Designing a nanobody against Smoothelin-like protein 2

An aspartate in a loop, followed directly by a short run of proline, methionine and cysteine, puts a negative charge beside a nonpolar patch on our target. The target is Smoothelin-like protein 2 from Percomorphaceae, possibly a single domain of it. Every structure and binding effect here is inferred by computation, and none is observed in an experiment.

Target sequence: MYEKNIEIQNFSSSWSDGMAFCALVHSFFPIEFDYTSLLPANRKQNFELAFGTAELKAGCDRLIEVDDMMIMGRKPDPMCVFTYVQSLYNHLRKFE

Starting nanobody, 112 residues: EVQLVESGGGLVQAGGSLRLSCVASGITLSDHQLAWYRQPPGNERDWVATIQEGILMYADSVKGRFTVSRDNAKNTLYLQMNSLEPEDTATYYCWDKNNSIWGQGTLVTVSS

This is the structural model for those sequences.
């Protein structure tokens, strides 16, 4: 319980540049894009790539919109991020 | 038309209190994940607080000073802000995650 709450809080700033979302999706679809060429500064492009690839390839609905992630800046709602990451994993794991 | 409208902002002295309201129209807020964000002048929007069912979460900078709540009968989200500091100066926005919609914001200015 206590440890779970700490883990949820970690789902904010480290996910704010889209690189972690891309890494997650890329781990299941390594030929869909070149992860090594991505830059943290290209936040919007990173979100579009990760969310779009997961939606197209794994049928994972976007529980957070890219435009909302851009508005939220560097400290997004950790519950919102955590919930979407769980949904991503649950959909992506079916394509292992 | 679906919209969220914040109100209750204004000028307040440090140490003071304000209660912000976010009234929804065209949608029902019950059971939704709702949040408050704030955008200090010249900065990005920062998460403040979230309410979903019986779960409340707060940014570290506001814990113990701010309380988020909702009144389903009035279709309204609230933010009670106590012990205000000049660093709390910002435009405050409400957000309904389920509908991906933001309010227009209400300005809070905390003077020293």
């Amino acid at each position: 319980m206590y440890e779970k709450n700490i883990e949820i809080q970690n789902f904010s700033s480290s996910w704010s540049d889209g690189m972690a979302f891309c890494a997650l999706v890329h781990s299941f679809f390594p030929i869909e894009f070149d992860y090594t060429s991505l830059l943290p500064a290209n936040r919007k492009q990173n979100f579009e790539l990760a969310f779009g690839t997961a939606e197209l390839k794994a049928g994972c609905d976007r529980l957070i919109e890219v435009d909302d992630m851009m508005i939220m800046g560097r400290k997004p709602d950790p519950m919102c991020v955590f919930t979407y990451v769980q949904s991503l994993y649950n959909h992506l794991r079916k394509f292992e | 038309e679906v919209q969220l409208v914040e109100s209750g902002g204004g000028l307040v002295q440090a140490g003071g209190s304000l209660r912000l309201s976010c009234v929804a129209s065209g949608i029902t807020l019950s059971d939704h994940q709702l949040a408050w964000y704030r955008q200090p002048p010249g900065n990005e929007r920062d998460w403040v607080a979230t309410i979903q069912e019986g779960i409340l979460m707060y940014a570290d900078s506001v814990k113990g000073r701010f309380t988020v709540s909702r009144d389903n009968a009035k279709n309204t989200l609230y933010l009670q802000m106590n012990s205000l500091e000049p660093e709390d100066t910002a435009t405050y926005y409400c957000w309904d995650k389920n509908n991906s919609i933001w309010g227009q914001g209400t300005l809070v200015t905390v003077s020293s």

Numbering runs sequentially along each chain and follows no antibody scheme. In the starting model, the binder's CDR1 and CDR2 gather around target D77 and M79, its framework lies along target I71 to P78, and its CDR3 meets target D68, M72 and C80. Each round edits the reference, the best design so far, which changes only when a variant beats it.

Round 1. Scoring S100L suggests poorer binding to the target. The binder's S100, in CDR3, hydrogen-bonds to target D68, and the leucine variant cannot be placed reliably. A hydrocarbon side chain offers a carboxylate no hydrogen bond, which may explain the loss.

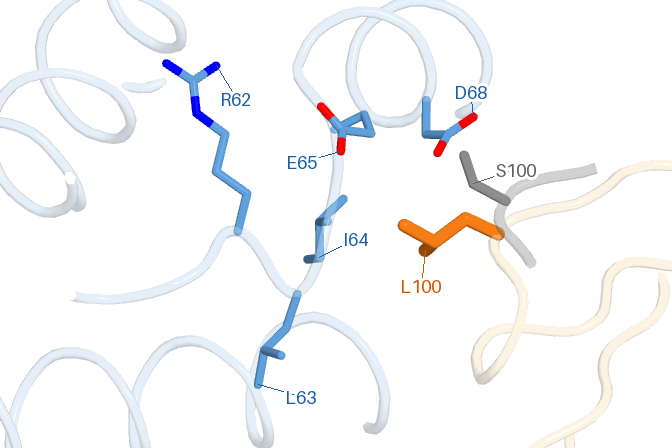
S100L near target E65 and D68, with the old side chain gray, the new one orange and target residues blue. Throughout, dashed lines are the polar contacts of just the one model drawn; the description keeps to bonds found in a majority of the models.

Round 2. With I55V, binding is expected to stay about level with the reference. In CDR2, isoleucine and valine both rest against target M79, so the extra carbon seems dispensable. The reference keeps I55.

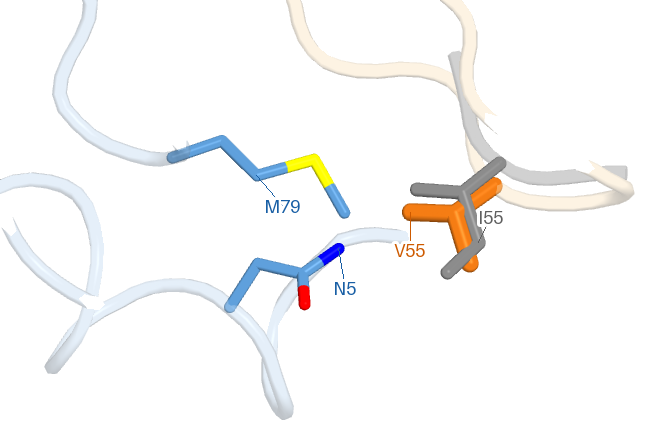
I55V with target N5 and M79.

Round 3. For T50L+I55F, the predicted verdict is detrimental. In CDR2, T50 hydrogen-bonds to target D77 while I55 touches M79, and the variant finds no dependable arrangement. Leucine lacks the hydroxyl and phenylalanine adds bulk, so either could be responsible.

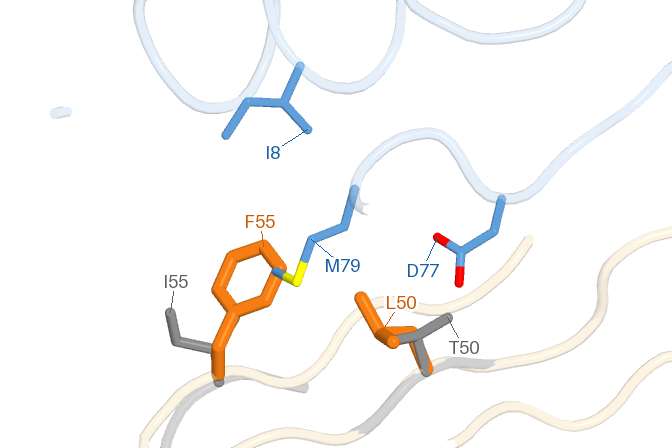
T50L+I55F laid onto the earlier design's pose, with target I8, D77 and M79.

Round 4. In the presence of T50H, predicted binding appears greatly enhanced. Histidine keeps threonine's hydrogen bond and contact with target D77 and also reaches M79, while the binder's Q33 and Q52 largely withdraw from that methionine. The imidazole ring plausibly serves both neighbors, offering an NH to the carboxylate and a flat face to the methionine. This variant becomes the reference.

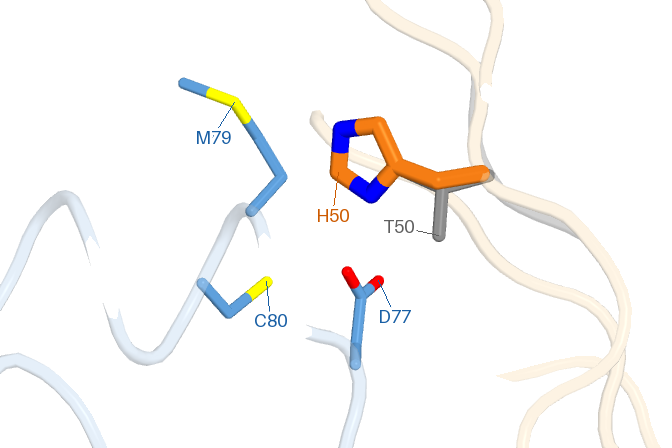
T50H with target D77, M79 and C80.

Round 5. Variant H50F+Y58M brings a large predicted loss in affinity. Phenylalanine keeps a ring at position 50 but cannot hydrogen-bond to target D77. The other edit replaces Y58 in CDR2, whose hydrogen bond to target Q9 involves the backbone. The modelled complex is too uncertain to separate the two effects.

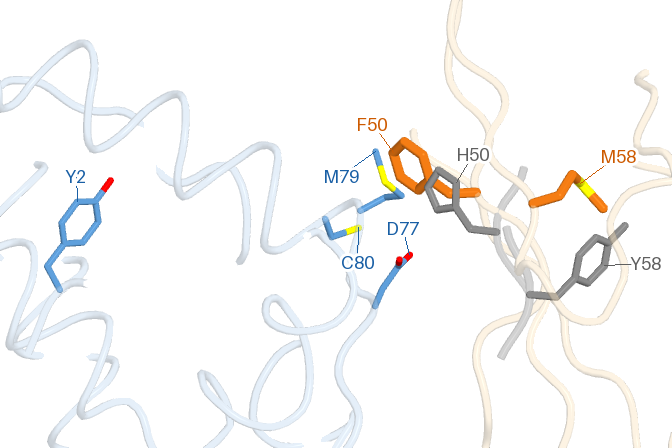
H50F+Y58M with target Y2, D77, M79 and C80.

Round 6. Scoring M57E suggests weaker binding. The binder's M57, in CDR2, lies against target I8, Q9 and M79, whereas glutamate retains only M79. Framework Y37 also loses its packing against target D77. A charged side chain probably suits this largely nonpolar surface less well than a flexible, oily one.

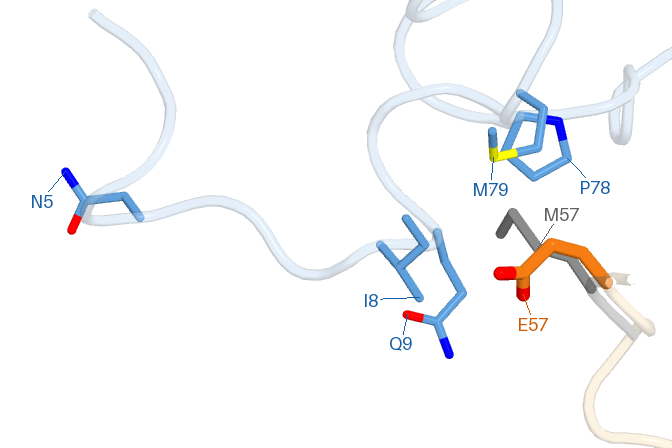
M57E with target I8, Q9, P78 and M79.

Round 7. With Y58R+S100G, binding is expected to fall sharply. Arginine replaces the aromatic residue that links to target Q9, and glycine removes the hydroxyl that serves target D68. No trustworthy binding geometry emerges, and either edit may contribute.

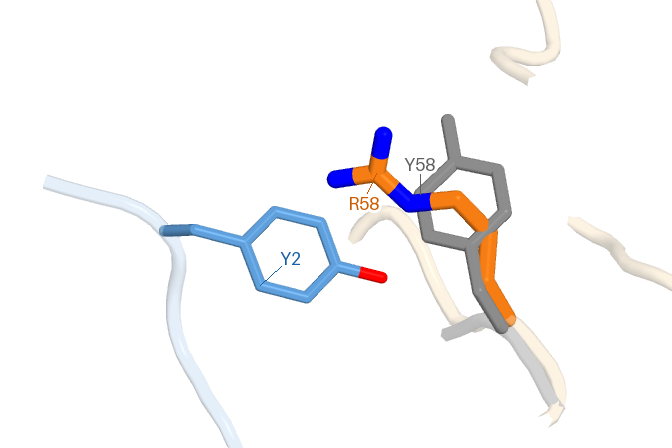
Y58R laid onto the earlier design's pose, with target Y2.

Round 8. For H50R+Y58M, the computed verdict is strongly detrimental. Arginine could in principle pair with target D77, but it is much longer than the histidine that fits against D77 and M79. The variant's placement is uncertain, and since Y58M is present again, we cannot blame arginine alone.

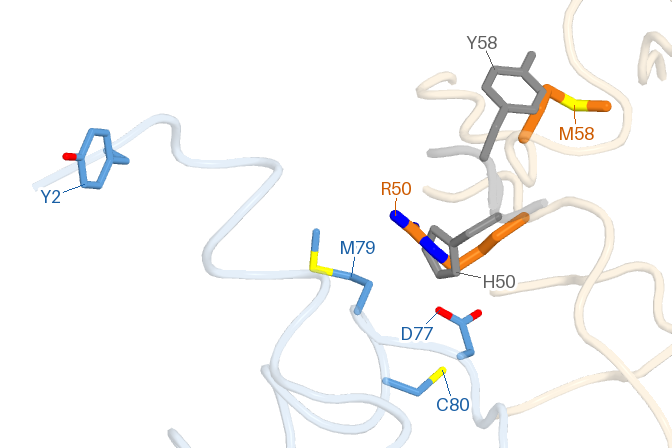
H50R+Y58M with target Y2, D77, M79 and C80.

Round 9. In the presence of Y58P+S100D, predicted binding appears greatly diminished. Proline constrains the backbone and removes its NH at the position bonded to target Q9. Aspartate puts a negative charge where serine meets target D68. Both are plausible liabilities, though the model offers no reliable complex in which to check them.

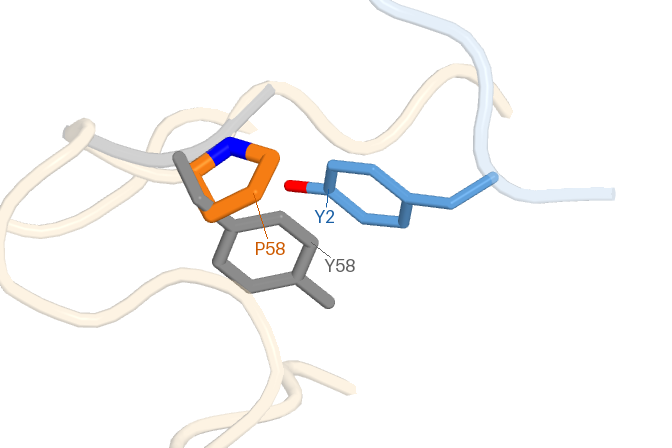
Y58P laid onto the earlier design's pose, with target Y2.

Round 10. Variant M57D+K97H gives a predicted loss in affinity. Aspartate only grazes target Q9, giving up methionine's contacts with I8 and M79. In CDR3, histidine still touches target C80 but lacks the hydrogen bond that K97 makes to the L63 backbone in this reference. The binder's W95 also leaves C80, and S100 loses its bond to D68. The result echoes round 6, but both edits may share the cost.

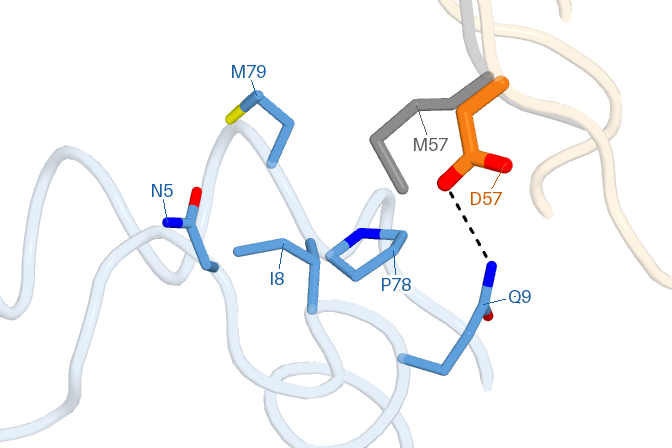
M57D with target I8, Q9, P78 and M79.

Round 11. Scoring K97I suggests poorer binding. Isoleucine preserves the contact with target C80 but has no amine for the backbone of L63. Nonpolar contact alone apparently does not replace what the long, polar-tipped lysine provides.

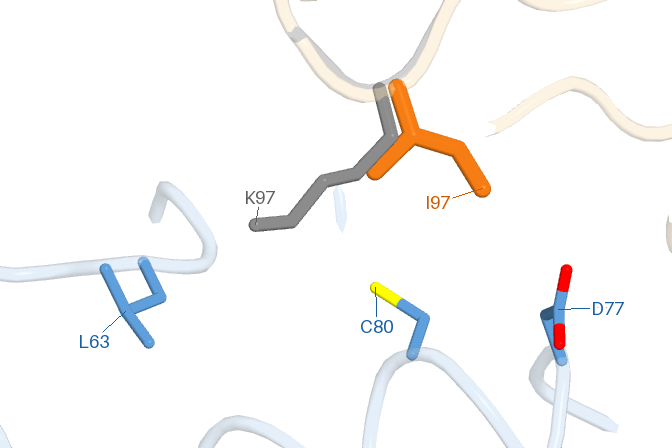
K97I with target L63, D77 and C80.

Round 12. With Q52W, binding is expected to drop far below the reference. In CDR2, glutamine only brushes target M79, while tryptophan settles against it. That added contact does not explain the loss, and it reminds us that more contact need not mean a better design.

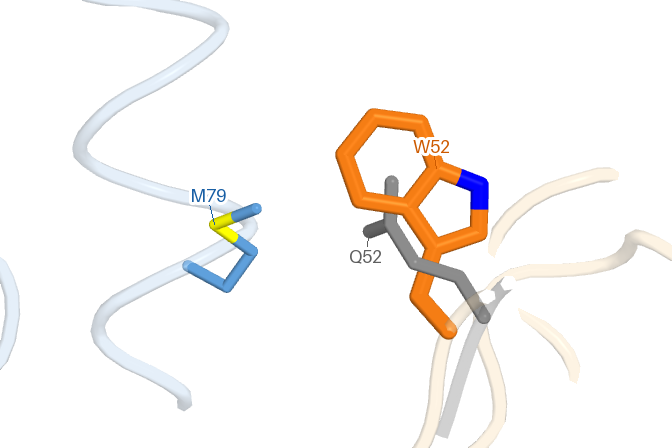
Q52W with target M79.

Round 13. For A35R+H50N, the predicted verdict is strongly detrimental. The small A35, in CDR1, sits at the fringe of target D77, and arginine may crowd that space despite its complementary charge. Asparagine can donate a hydrogen bond but lacks the ring H50 presents to target M79. With no credible placement for the variant, both explanations remain tentative.

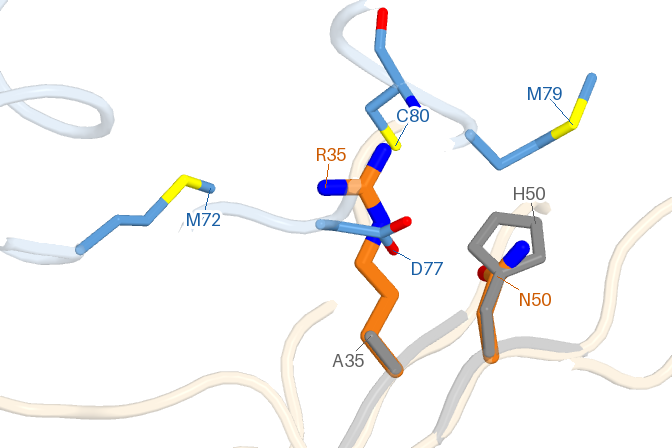
A35R+H50N laid onto the earlier design's pose, with target M72, D77, M79 and C80.

Round 14. In the presence of Y58G, predicted binding appears much diminished. The tyrosine's link to target Q9 runs through the backbone, yet removing the side chain alone leaves the complex poorly defined. Y58 may help hold CDR2 in shape. This also cautions against blaming the partner edits in the earlier pairs that replace it.

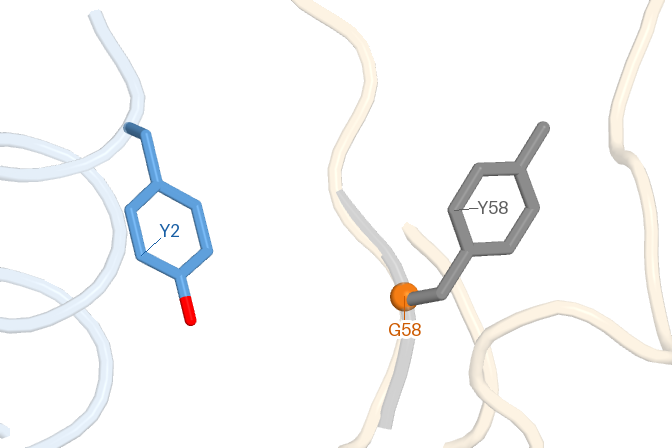
Y58G with target Y2.

Round 15. Variant Q33H+L56T gives a predicted gain in affinity. In CDR1, glutamine only skims target C80, whereas histidine hydrogen-bonds to D77 and lies against M79 and C80. Position 56, in CDR2, makes no steady target contact before or after. Elsewhere in the binder, W47 gains a hydrogen bond to target D77 and M57 reaches P78, while I55 and M57 leave M79 and Y37 loses its packing against D77. The new contacts point toward H33, but neither edit is tested alone. Both enter the reference.

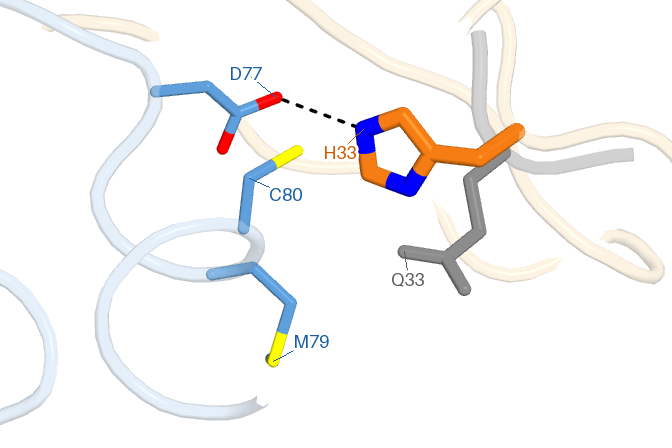
Q33H with target D77, M79 and C80.

Round 16. Scoring K97V+S100N suggests far poorer binding. Valine still touches target C80, which is lysine's only steady contact in this reference, and asparagine keeps the hydrogen bond to target D68. The binder's Y37 even regains packing against D77. These contacts leave the loss unexplained.

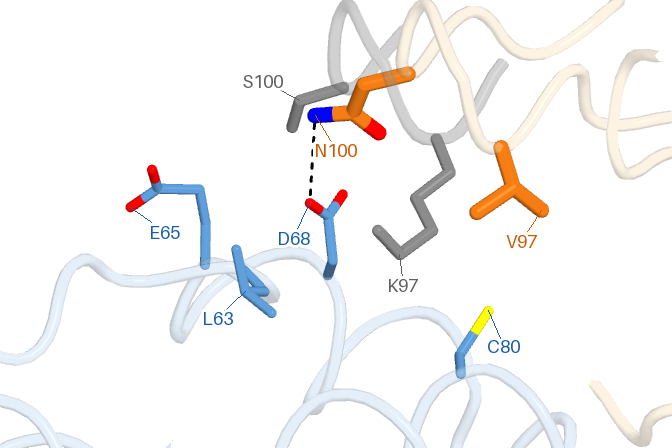
K97V+S100N with target L63, E65, D68 and C80.

Round 17. With W95F, binding is expected to decrease steeply. The CDR3 tryptophan spans target D68, M72 and C80, and the phenylalanine variant has no well-defined position on the target. A single ring is probably too small to bridge those residues.

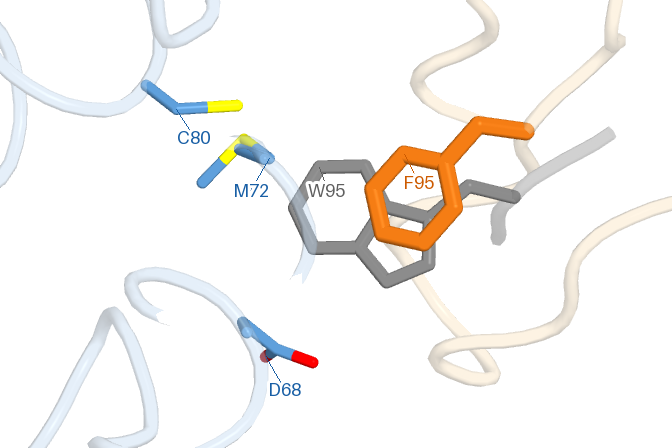
W95F with target D68, M72 and C80.

Round 18. For H50W+S100D, the computed verdict is strongly detrimental. Tryptophan retains a ring NH but is much bulkier than the histidine beside target D77 and M79, and aspartate again risks repelling target D68. The predicted complex is unreliable, so the cause stays unresolved.

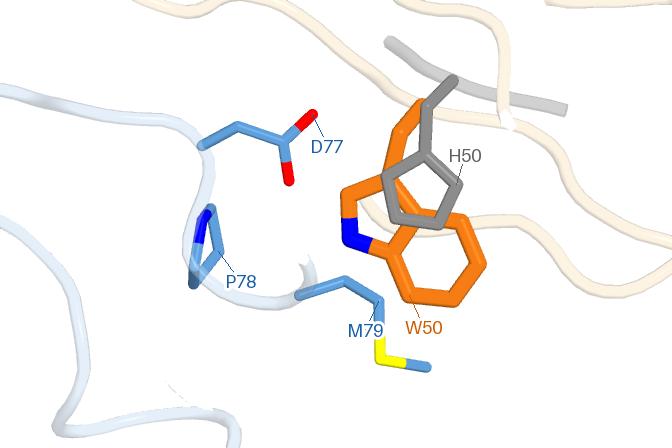
H50W with target D77, P78 and M79.

Round 19. In the presence of A35K+K97N, predicted binding appears greatly diminished. Lysine adds length where alanine just reaches target D77, and asparagine shortens the side chain lying against target C80. Crowding or lost contact could be at work, but the variant cannot be positioned with confidence.

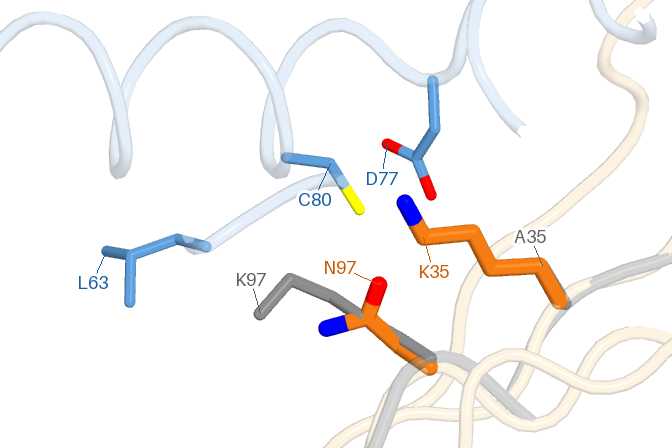
A35K+K97N laid onto the earlier design's pose, with target L63, D77 and C80.

The best design overall comes from round 15 and carries Q33H+T50H+L56T. It is predicted to bind far better than the start, with moderate confidence in its modelled interface.

Final sequence: EVQLVESGGGLVQAGGSLRLSCVASGITLSDHHLAWYRQPPGNERDWVAHIQEGITMYADSVKGRFTVSRDNAKNTLYLQMNSLEPEDTATYYCWDKNNSIWGQGTLVTVSS

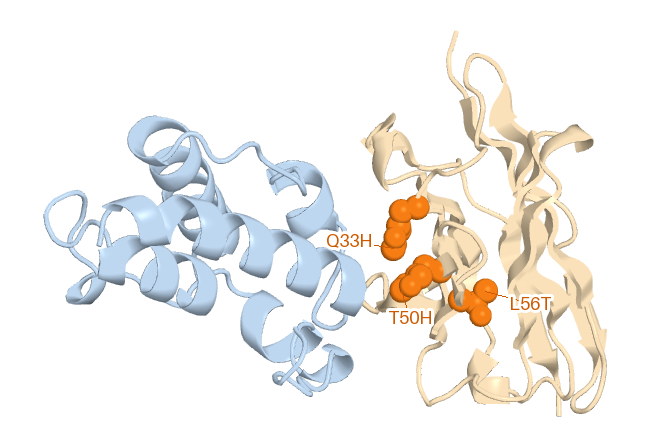
The final complex, with the target pale blue, the binder pale orange and side chains that differ from the start as orange spheres.

What does this target want? The predictions favor compact hydrogen-bonding rings around target D77, M79 and C80: histidine at binder position 50 and, less certainly, at 33. They favor the large W95 across target D68, M72 and C80, the small polar S100 at D68, the long K97 at C80, and the nonpolar M57 against I8 and P78. Y58 is worth keeping, while position 55 accepts isoleucine or valine.

The binder's framework carries much of the remaining interface, although no round tests it. Y37 and W47 hydrogen-bond to target D77, W102 bonds to D68 and covers I71 and M72, and E44 forms a salt bridge with R74.

The predictions disfavor an acid at binder position 57, tryptophan at 52, a smaller ring at 95, glycine at 58, isoleucine at 97 and leucine at 100. Long basic residues at 35, aspartate at 100 and replacements for H50 also look best avoided, though that evidence comes only from paired edits.